# Designing a nanobody against a Variovorax DUF2383 protein

The target is a DUF2383 domain-containing protein from an unclassified Variovorax, and the sequence here may be just one domain of it. The modelled binding site lies on its helices.

Target sequence: MNNSQNQELHAVLKRFDPDTLVETVRELGEDWAKANSSASSLEETRKTLLAKLTREYMNNGLRSGAAGERAKSVSVSSAEQSALADERYEQHLDLMVQAREYSDITRVRYDMGKMRLELMRSQMATVRQEMSFSRFAT

Starting nanobody (VHH): EVQLVESGGGLVQPGGSLRLSCTASGMSTYPNIMGWYRQAPGNQRELAATISSLGKTNYADSVKGRFTISRDKNTVYLQMNSLKPEDTAVYYCHLLAYRPGRGTLDYWGQGTQVTVSS

A model of the two together, with the target as the first chain:
């Protein structure tokens, strides 16, 4: 291995710091996995919350200020309309939007980390190929 | 651990103004909604104003145009103008937050008294 090849290899290692880069990409992937799980959980529980609020309106004709008026004969459809207008339901939707946005951001960060890791692999492969040609030329 | 610290309550004459503040410590970057609920004697606790981490606001009809909620990171402010006797209540800072593995959780301050009396 000649001095030019050693300098090129050291330049690649300095540019990327492979141990730190690999650990960083792992952390970004875990951050995205947690953010996506949280967004999915909020999304998956939306209908459960709606069902609970609908049942609440059917059973009690609640006096919630945001839920609208009490129905005299409570149908499932009337109770569901009240539940959709309930502040608790609107707040859940707001949390869902926030969580999905954050999940998308963390996915972009992870994708950028993976791209940097692939760039490192490409530059290391180039150095290996040059080393192989140097041996044949010698 | 999440902690909510409220300030700014007191006694004021009708038509007067007060400004409430609440700071959340230990709060994560996860999605949340902060604001105030209020409870008058003999009544249920009710929403007064909320603001999400994205800046979306929500007001009870009874306070629209008189109250303004604002937010600087983990501190929320409620500017209460044109106060009426019916605004008399204990005002509780509220945080609605998602926690992984625990779901959506409510956190409450200890409450601050607002009294509007001539």
């Amino acid at each position: 291995m000649n001095n030019s090849q050693n300098q090129e290899l050291h330049a690649v290692l300095k540019r990327f710091d492979p141990d730190t880069l690999v650990e960083t990409v792992r952390e970004l992937g875990e951050d995205w996995a947690k953010a996506n799980s949280s967004a999915s959980s909020l999304e998956e529980t939306r209908k459960t919350l709606l069902a609970k609020l609908t049942r609440e309106y059917m059973n009690n004709g609640l006096r919630s200020g945001a839920a609208g008026e009490r129905a005299k004969s409570v149908s499932v459809s009337s109770a569901e309309q009240s539940a959709l207008a309930d502040e608790r339901y609107e707040q859940h939707l707001d949390l869902m939007v926030q969580a999905r946005e954050y999940s998308d951001i963390t996915r972009v960060r992870y994708d950028m980390g993976k791209m940097r890791l692939e760039l490192m692999r490409s530059q290391m492969a180039t150095v290996r190929q040059e080393m192989s040609f140097s041996r044949f030329a010698t | 651990e999440v902690q909510l610290v409220e300030s700014g309550g007191g006694l004021v004459q009708p038509g007067g103004s007060l400004r409430l503040s609440c700071t959340a410590s230990g709060m994560s970057t996860y999605p949340n909604i902060m604001g105030w609920y209020r409870q008058a004697p003999g009544n249920q606790r009710e929403l007064a104003a909320t603001i999400s981490s994205l800046g979306k606001t929500n007001y009870a009809d009874s306070v629209k145009g008189r109250f303004t909620i604002s937010r600087d990171k983990n501190t929320v402010y409620l500017q209460m103008n044109s106060l009426k006797p019916e605004d008399t209540a204990v005002y509780y800072c509220h945080l609605l937050a998602y926690r992984p593995g625990r779901g959506t959780l409510d956190y409450w301050g200890q409450g601050t008294q607002v009294t509007v009396s001539s």

The site includes the target's S38, S41 and L42 and a stretch from E87 to Y102, where hydrophobic L95 and A99 sit among polar Q91 and Q98 and acidic D94 and E101. All structures and binding outcomes here are computed, not measured.

Each trial is compared with the parent, the best design so far. Numbering is sequential along each chain, without an antibody scheme.

## Trial 1: I33E

The binder's I33, in CDR1, rests against target Q91, D94 and L95. What happens when it becomes glutamate?

Result: Predicted affinity falls steeply, and no reliable pose emerges. The likely cost is replacing a hydrophobic contact with a negative charge beside acidic D94.

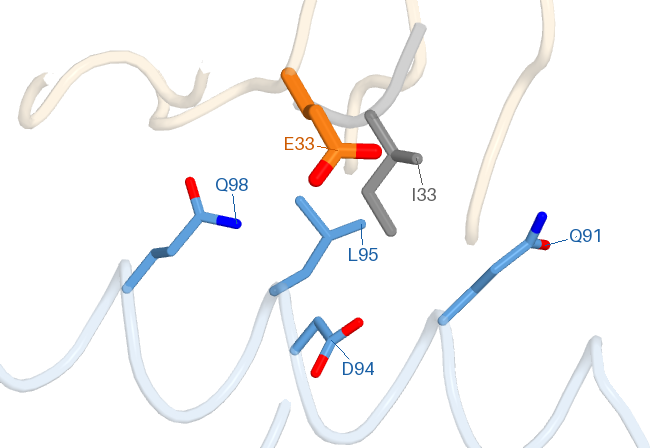
I33E, with the old side chain in gray, the new one in orange and target Q91, D94, L95 and Q98 in blue. These views use one predicted model apiece and draw its polar contacts as dashes; the description keeps to bonds found in a majority of the models.

## Trial 2: S53Y, N58D and L96I

In CDR2, S53 hydrogen-bonds to target Q98 and N58 has no steady partner, while CDR3's L96 meets target Q91 and L95. How do tyrosine, aspartate and isoleucine compare?

Result: The variant is predicted to bind worse. Its placement is uncertain, so contacts cannot show which substitution is responsible.

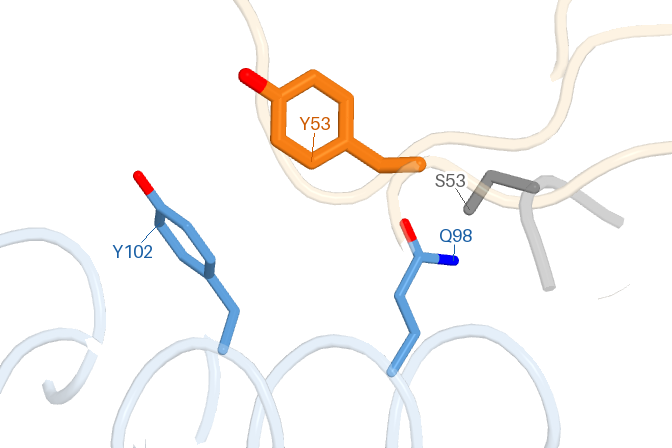
S53Y beside target Q98 and Y102.

## Trial 3: N32L, S52K and L54Y

The backbone of CDR1's N32 hydrogen-bonds to target Q98. In CDR2, S52 touches that glutamine, and L54 spans it and target E101. What do leucine, lysine and tyrosine do here?

Result: The combination is predicted to be severely damaging, and it yields no trustworthy pose. The larger CDR2 side chains may disturb the fit around Q98, though their effects are not separated here.

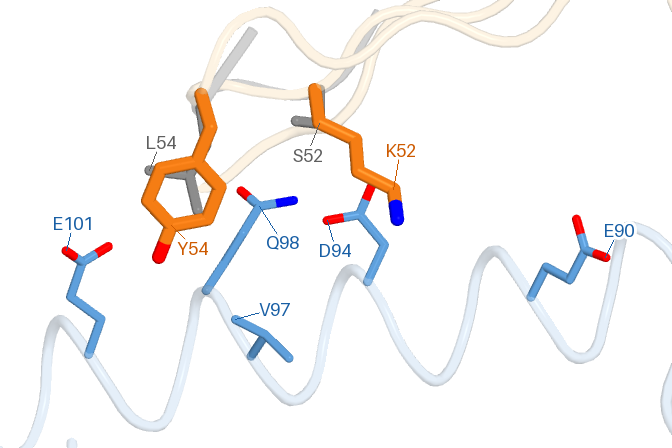
L54Y and S52K near target D94, Q98 and E101, with the variant laid onto the parent's pose.

## Trial 4: S52L, L54I and Y98F

Binder S52 and L54 both contact target Q98. CDR3's Y98 lies against target S38 and L42 and hydrogen-bonds to S41. How does a more hydrophobic set fare?

Result: The predicted effect is negative. F98 keeps its neighbors but lacks the hydroxyl that bonded to S41. L52 reaches target D94, binder K56 forms a salt bridge there, and a backbone bond to Q98 appears at I54 but disappears at N32. The lost hydrogen bonds may outweigh the gains.

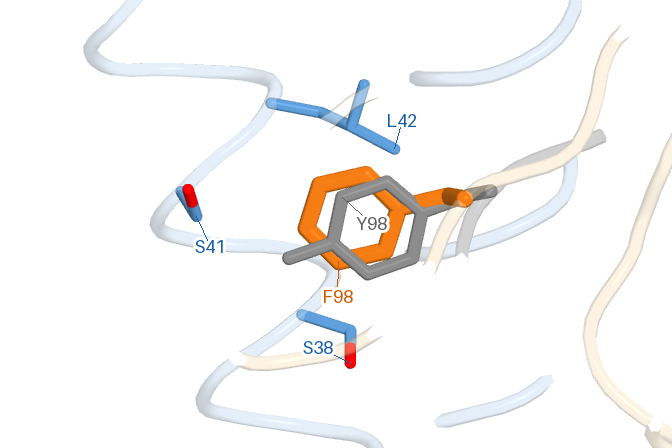
Y98F with target S38, S41 and L42.

## Trial 5: N32L, L54Y and L96G

Binder N32 and L54 meet target Q98, while L96 covers target Q91 and L95. What follows when N32L and L54Y are combined with glycine at 96?

Result: This set is predicted to destabilize the complex greatly, leaving the pose unresolved. Glycine removes a hydrophobic side chain, a plausible cost, but the substitutions shared with trial 3 could also be responsible.

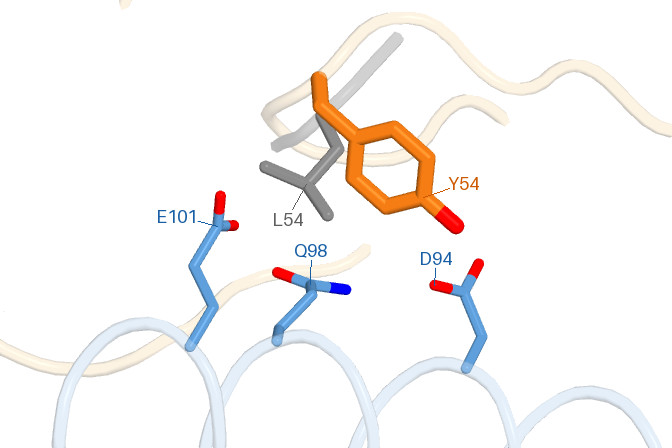
L54Y near target D94, Q98 and E101, with the variant laid onto the parent's pose.

## Trial 6: S53A

The binder's S53 hydrogen-bonds to target Q98. What happens when alanine removes its hydroxyl?

Result: Predicted affinity rises, and S53A enters the parent. A53 only grazes Q98, binder Y37 loses its hydrogen bond to target Q91, and P31 loses contact with target A99. These losses do not explain the gain. Possibly the serine's bond did not repay the cost of taking its hydroxyl out of water.

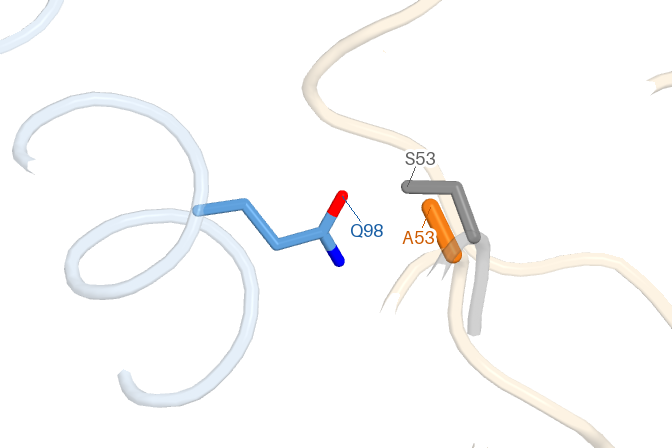
S53A next to target Q98.

## Trial 7: S52H

In the new parent, S52 only brushes target D94 and Q98. How does histidine fare in this space?

Result: It is predicted to bind worse. H52 settles against D94, while binder I33 loses that contact. The ring may be displacing an existing interaction more than adding one.

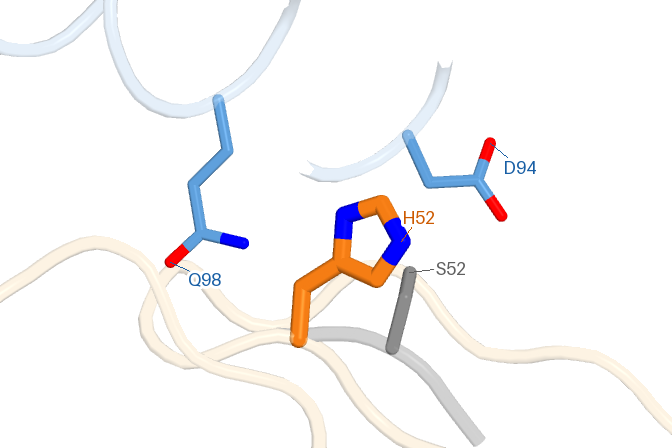
S52H with target D94 and Q98.

## Trial 8: Y30W, L96D and Y98W

CDR1's Y30 leans on target Y102, L96 on target Q91 and L95, and Y98 on the target patch around S41. What comes of enlarging both aromatics and making position 96 acidic?

Result: The predicted effect is strongly negative, with no dependable pose. Burying aspartate against L95 is probably costly, although either tryptophan might also fit poorly.

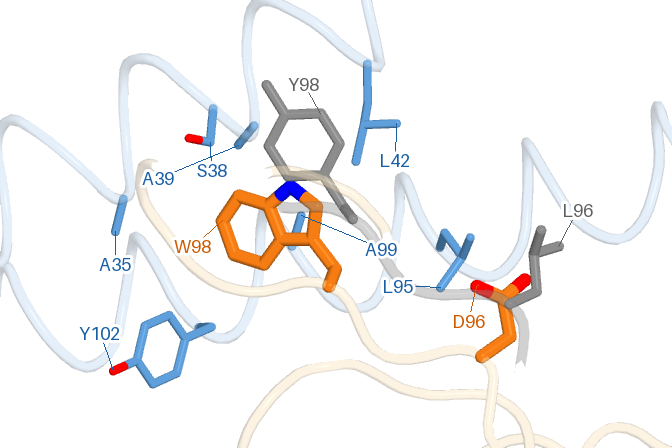
Y98W and L96D among target S38, L42, L95 and Y102.

## Trial 9: T50N, S52V and A53T

CDR2's T50 has no persistent contact, S52 skims target D94 and Q98, and A53 skims Q98. What do these modestly larger side chains change?

Result: Predicted affinity falls. N50 lightly meets target Q91 and V52 rests on Q98, but T53 finds no partner. Although framework Y37 gains contacts, P31 loses target L95 and I33 loses D94, suggesting that CDR1 sits less well.

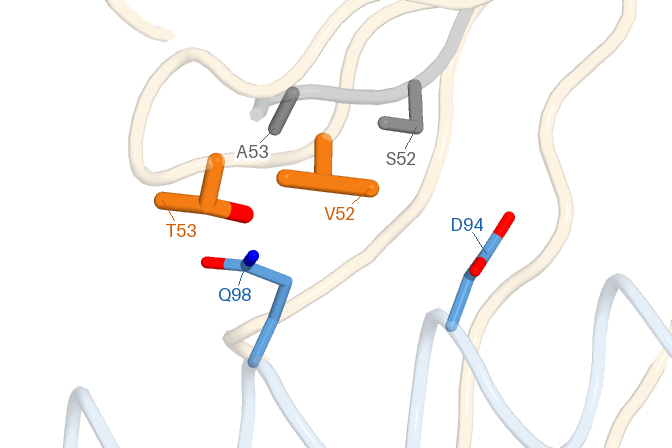
S52V and A53T near target D94 and Q98.

## Trial 10: S52R

Binder S52 sits just within reach of target Q98 and acidic D94. What does a positively charged arginine do there?

Result: The substitution is predicted to be highly damaging. R52 forms a salt bridge with D94 and contacts Q98, but I33 loses target Q91 and L54 loses Q98. Accommodating the charge pair appears to disrupt more valuable packing.

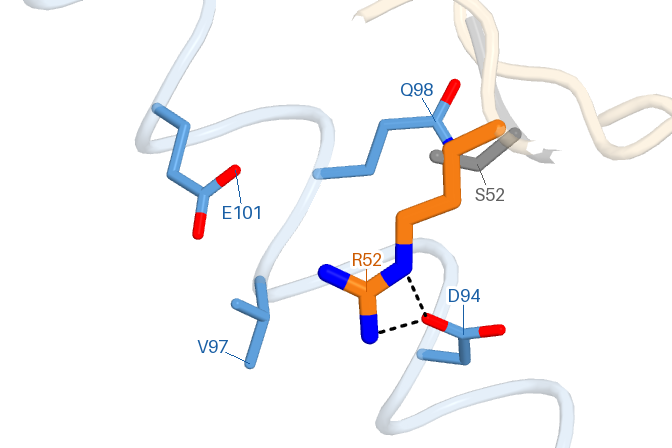
S52R near target D94, V97, Q98 and E101, with the parent laid onto the new pose.

## Trial 11: L54I

The binder's L54 lies across target Q98 and E101. Does moving its branch point, as isoleucine does, matter?

Result: The change is predicted to be tolerated, without a gain, so the parent stays. I54 keeps Q98 and loses E101, while framework Y37 and L47 pick up target Q91 and E87, respectively. These shifts may cancel out.

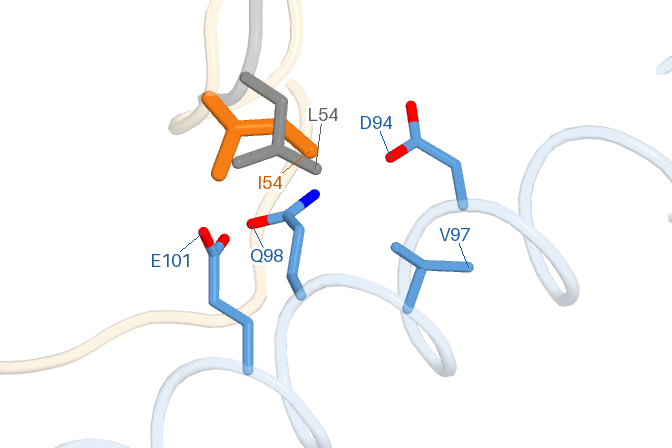
L54I beside target D94, V97, Q98 and E101.

## Trial 12: N32Y

Binder N32 hydrogen-bonds to target Q98 through its backbone. What if its side chain becomes tyrosine?

Result: Predicted affinity is about the same, and the parent keeps N32. Y32 makes the same bond, which probably depends more on the loop's position than on this side chain.

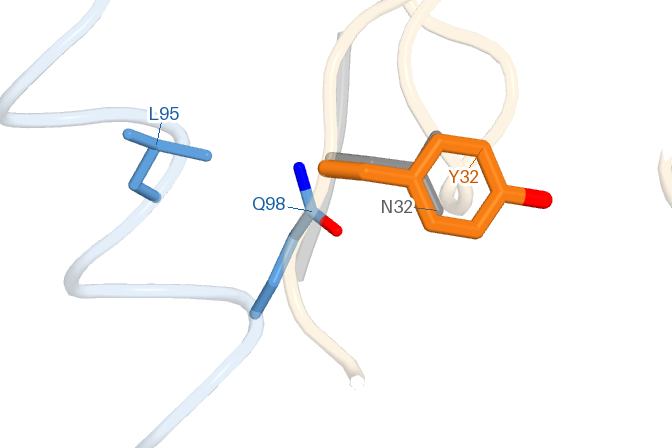
N32Y with target L95 and Q98.

## Trial 13: S52K

The parent's S52 makes only glancing contact with target D94 and Q98. How does lysine fare on its own?

Result: It is predicted to destabilize the complex. K52 forms a salt bridge with D94 and touches Q98, yet I33 again loses target Q91 and L54 loses Q98. Binder Y98 also leaves target S38. As with arginine, the long cation seems to shift the binder out of its seat.

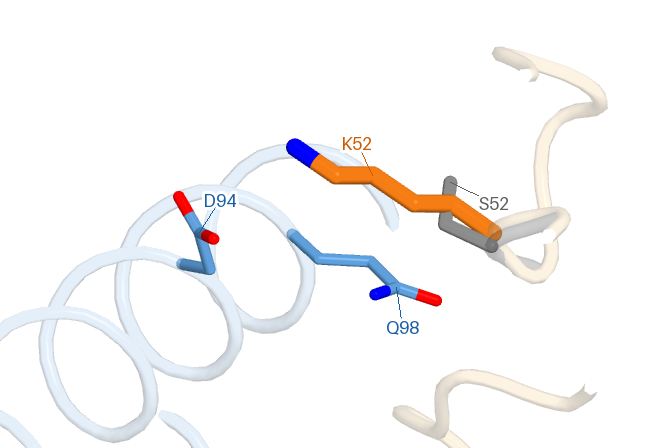
S52K near target D94 and Q98, with the parent laid onto the new pose.

## Trial 14: S52Y

Tyrosine is bulky but uncharged. What happens when it replaces binder S52, at the edge of target D94 and Q98?

Result: The predicted effect is roughly neutral, and the substitution is not kept. Y52 hydrogen-bonds to target E87 and lies along E90, Q91 and D94. Meanwhile Y30 loses target Y102 and L54 loses Q98, so the new contacts may merely compensate. Size alone does not seem to govern this position.

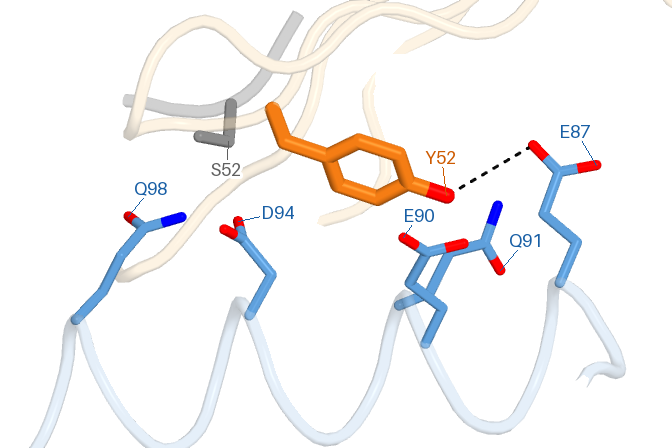
S52Y among target E87, E90, Q91, D94 and Q98.

## Trial 15: P100Y

CDR3's P100 scarcely reaches target S38. What does exchanging it for tyrosine do?

Result: The substitution is predicted to be advantageous and joins S53A in the parent. Y100 lies against target K34, and P31 regains target A99. An aromatic ring suits lysine's long hydrocarbon stem, and it probably extends the interface without sacrificing contacts elsewhere.

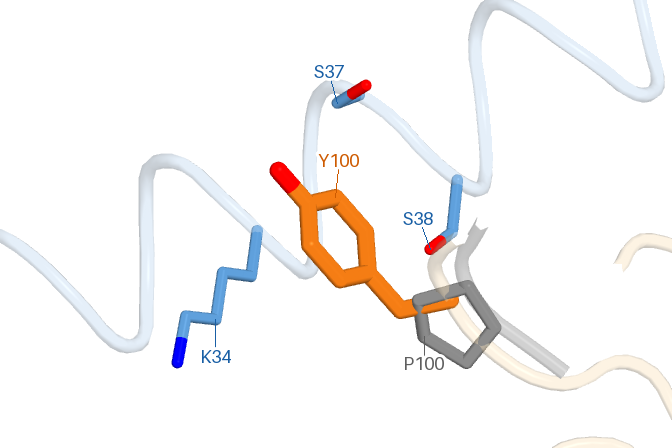
P100Y with target K34, S37 and S38.

## Trial 16: P31W, N32Y and T50V

CDR1's P31 nestles among target L95, Q98 and A99, N32 bonds to Q98, and T50 now grazes target Q91. How do two aromatics and a valine fare?

Result: The variant is predicted to bind far worse. W31 reaches target S38 and Y102 but leaves L95, and L54 loses Q98. Y32 keeps its backbone bond, while V50 makes only faint contacts. Since N32Y alone is tolerated, tryptophan's bulk is a plausible cause, though it is not isolated.

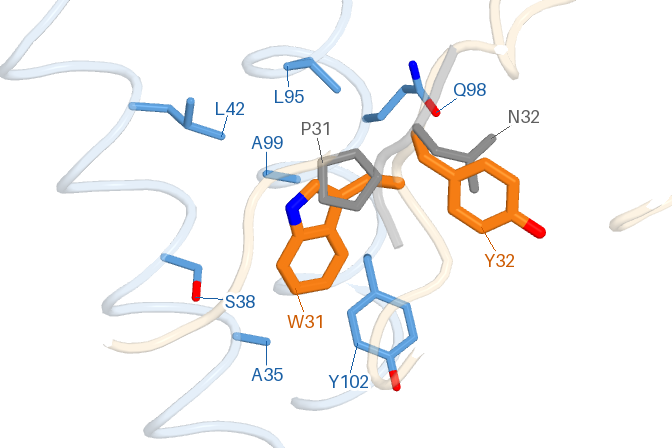
P31W and N32Y near target S38, L95, Q98, A99 and Y102.

## Trial 17: S28N, P31I and S52N

CDR1's S28 has no lasting contact, P31 touches target L95, Q98 and A99, and S52 brushes target D94 and Q98. What do two asparagines and an isoleucine bring?

Result: The set is predicted to stabilize the complex, and all three are carried forward. I31 sits against L95 and A99. N52 hydrogen-bonds to D94 and contacts Q98, A53's backbone bonds to Q98, and N28 stays free. The contacts suggest that positions 31 and 52 help without displacing their neighbors, but neither can be credited alone.

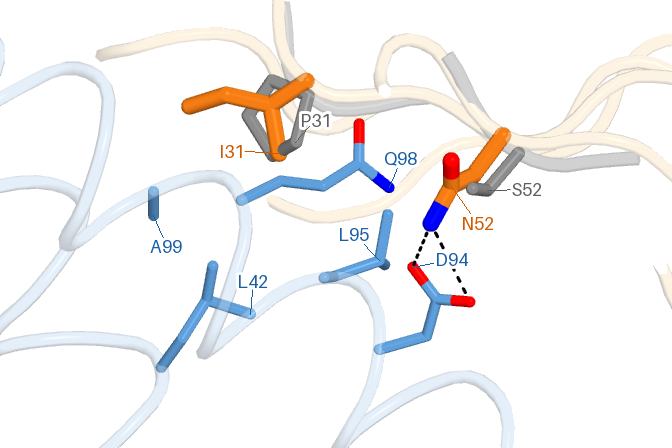
P31I and S52N with target L42, D94, L95, Q98 and A99.

## Trial 18: R99I

CDR3's R99 has no stable partner on the target. Does replacing it with isoleucine matter?

Result: Predicted affinity is essentially unchanged, and the parent keeps R99. I99 also makes no steady contact, which likely explains the indifference.

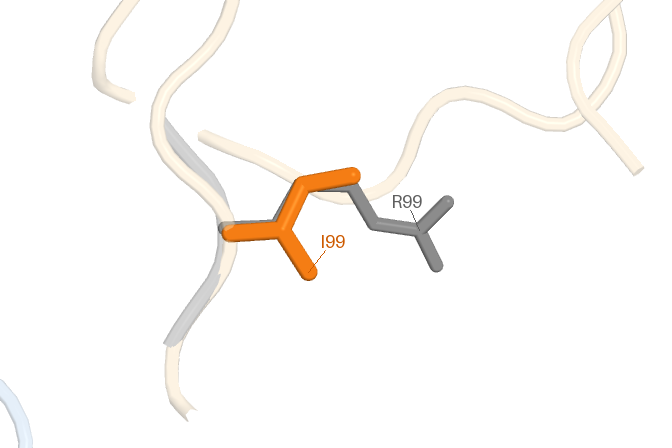
R99I, with no target residue close enough to be drawn.

## The best design

The best design carries S28N, P31I, S52N, S53A and P100Y. It is predicted to bind far better than the starting nanobody, and its interface is modelled with confidence.

Final sequence: EVQLVESGGGLVQPGGSLRLSCTASGMNTYINIMGWYRQAPGNQRELAATINALGKTNYADSVKGRFTISRDKNTVYLQMNSLKPEDTAVYYCHLLAYRYGRGTLDYWGQGTQVTVSS

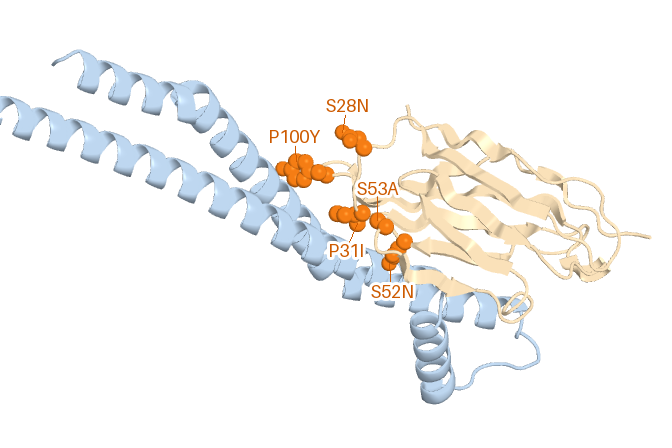
The final complex, with the target in pale blue, the binder in pale orange and side chains that differ from the start as orange spheres.

## What this target wants from a binder

The predictions favor a hydrophobic center, with binder I31, I33 and L96 gathered around target L95. Tyrosines serve the flanks: Y30 meets target Y102, Y98 covers target S38 and L42 while bonding to S41, Y100 reaches target K34, and framework Y37 bonds to target E87 and Q91.

Near target D94 and Q98, the favored design has a compact, neutral hydrogen-bonding residue at 52, alanine at 53 and an aliphatic side chain at 54. The backbones of binder positions 32 and 53 hold Q98.

The predictions disfavor a negative charge at 33, and arginine, lysine or histidine at 52. Aspartate or glycine at 96, tryptophan at 31 and tyrosine at 54 also look risky, though they appear only in combinations. Overall, the predictions favor additions that preserve the existing packing, and even a salt bridge to D94 does not appear to make up for disturbing it.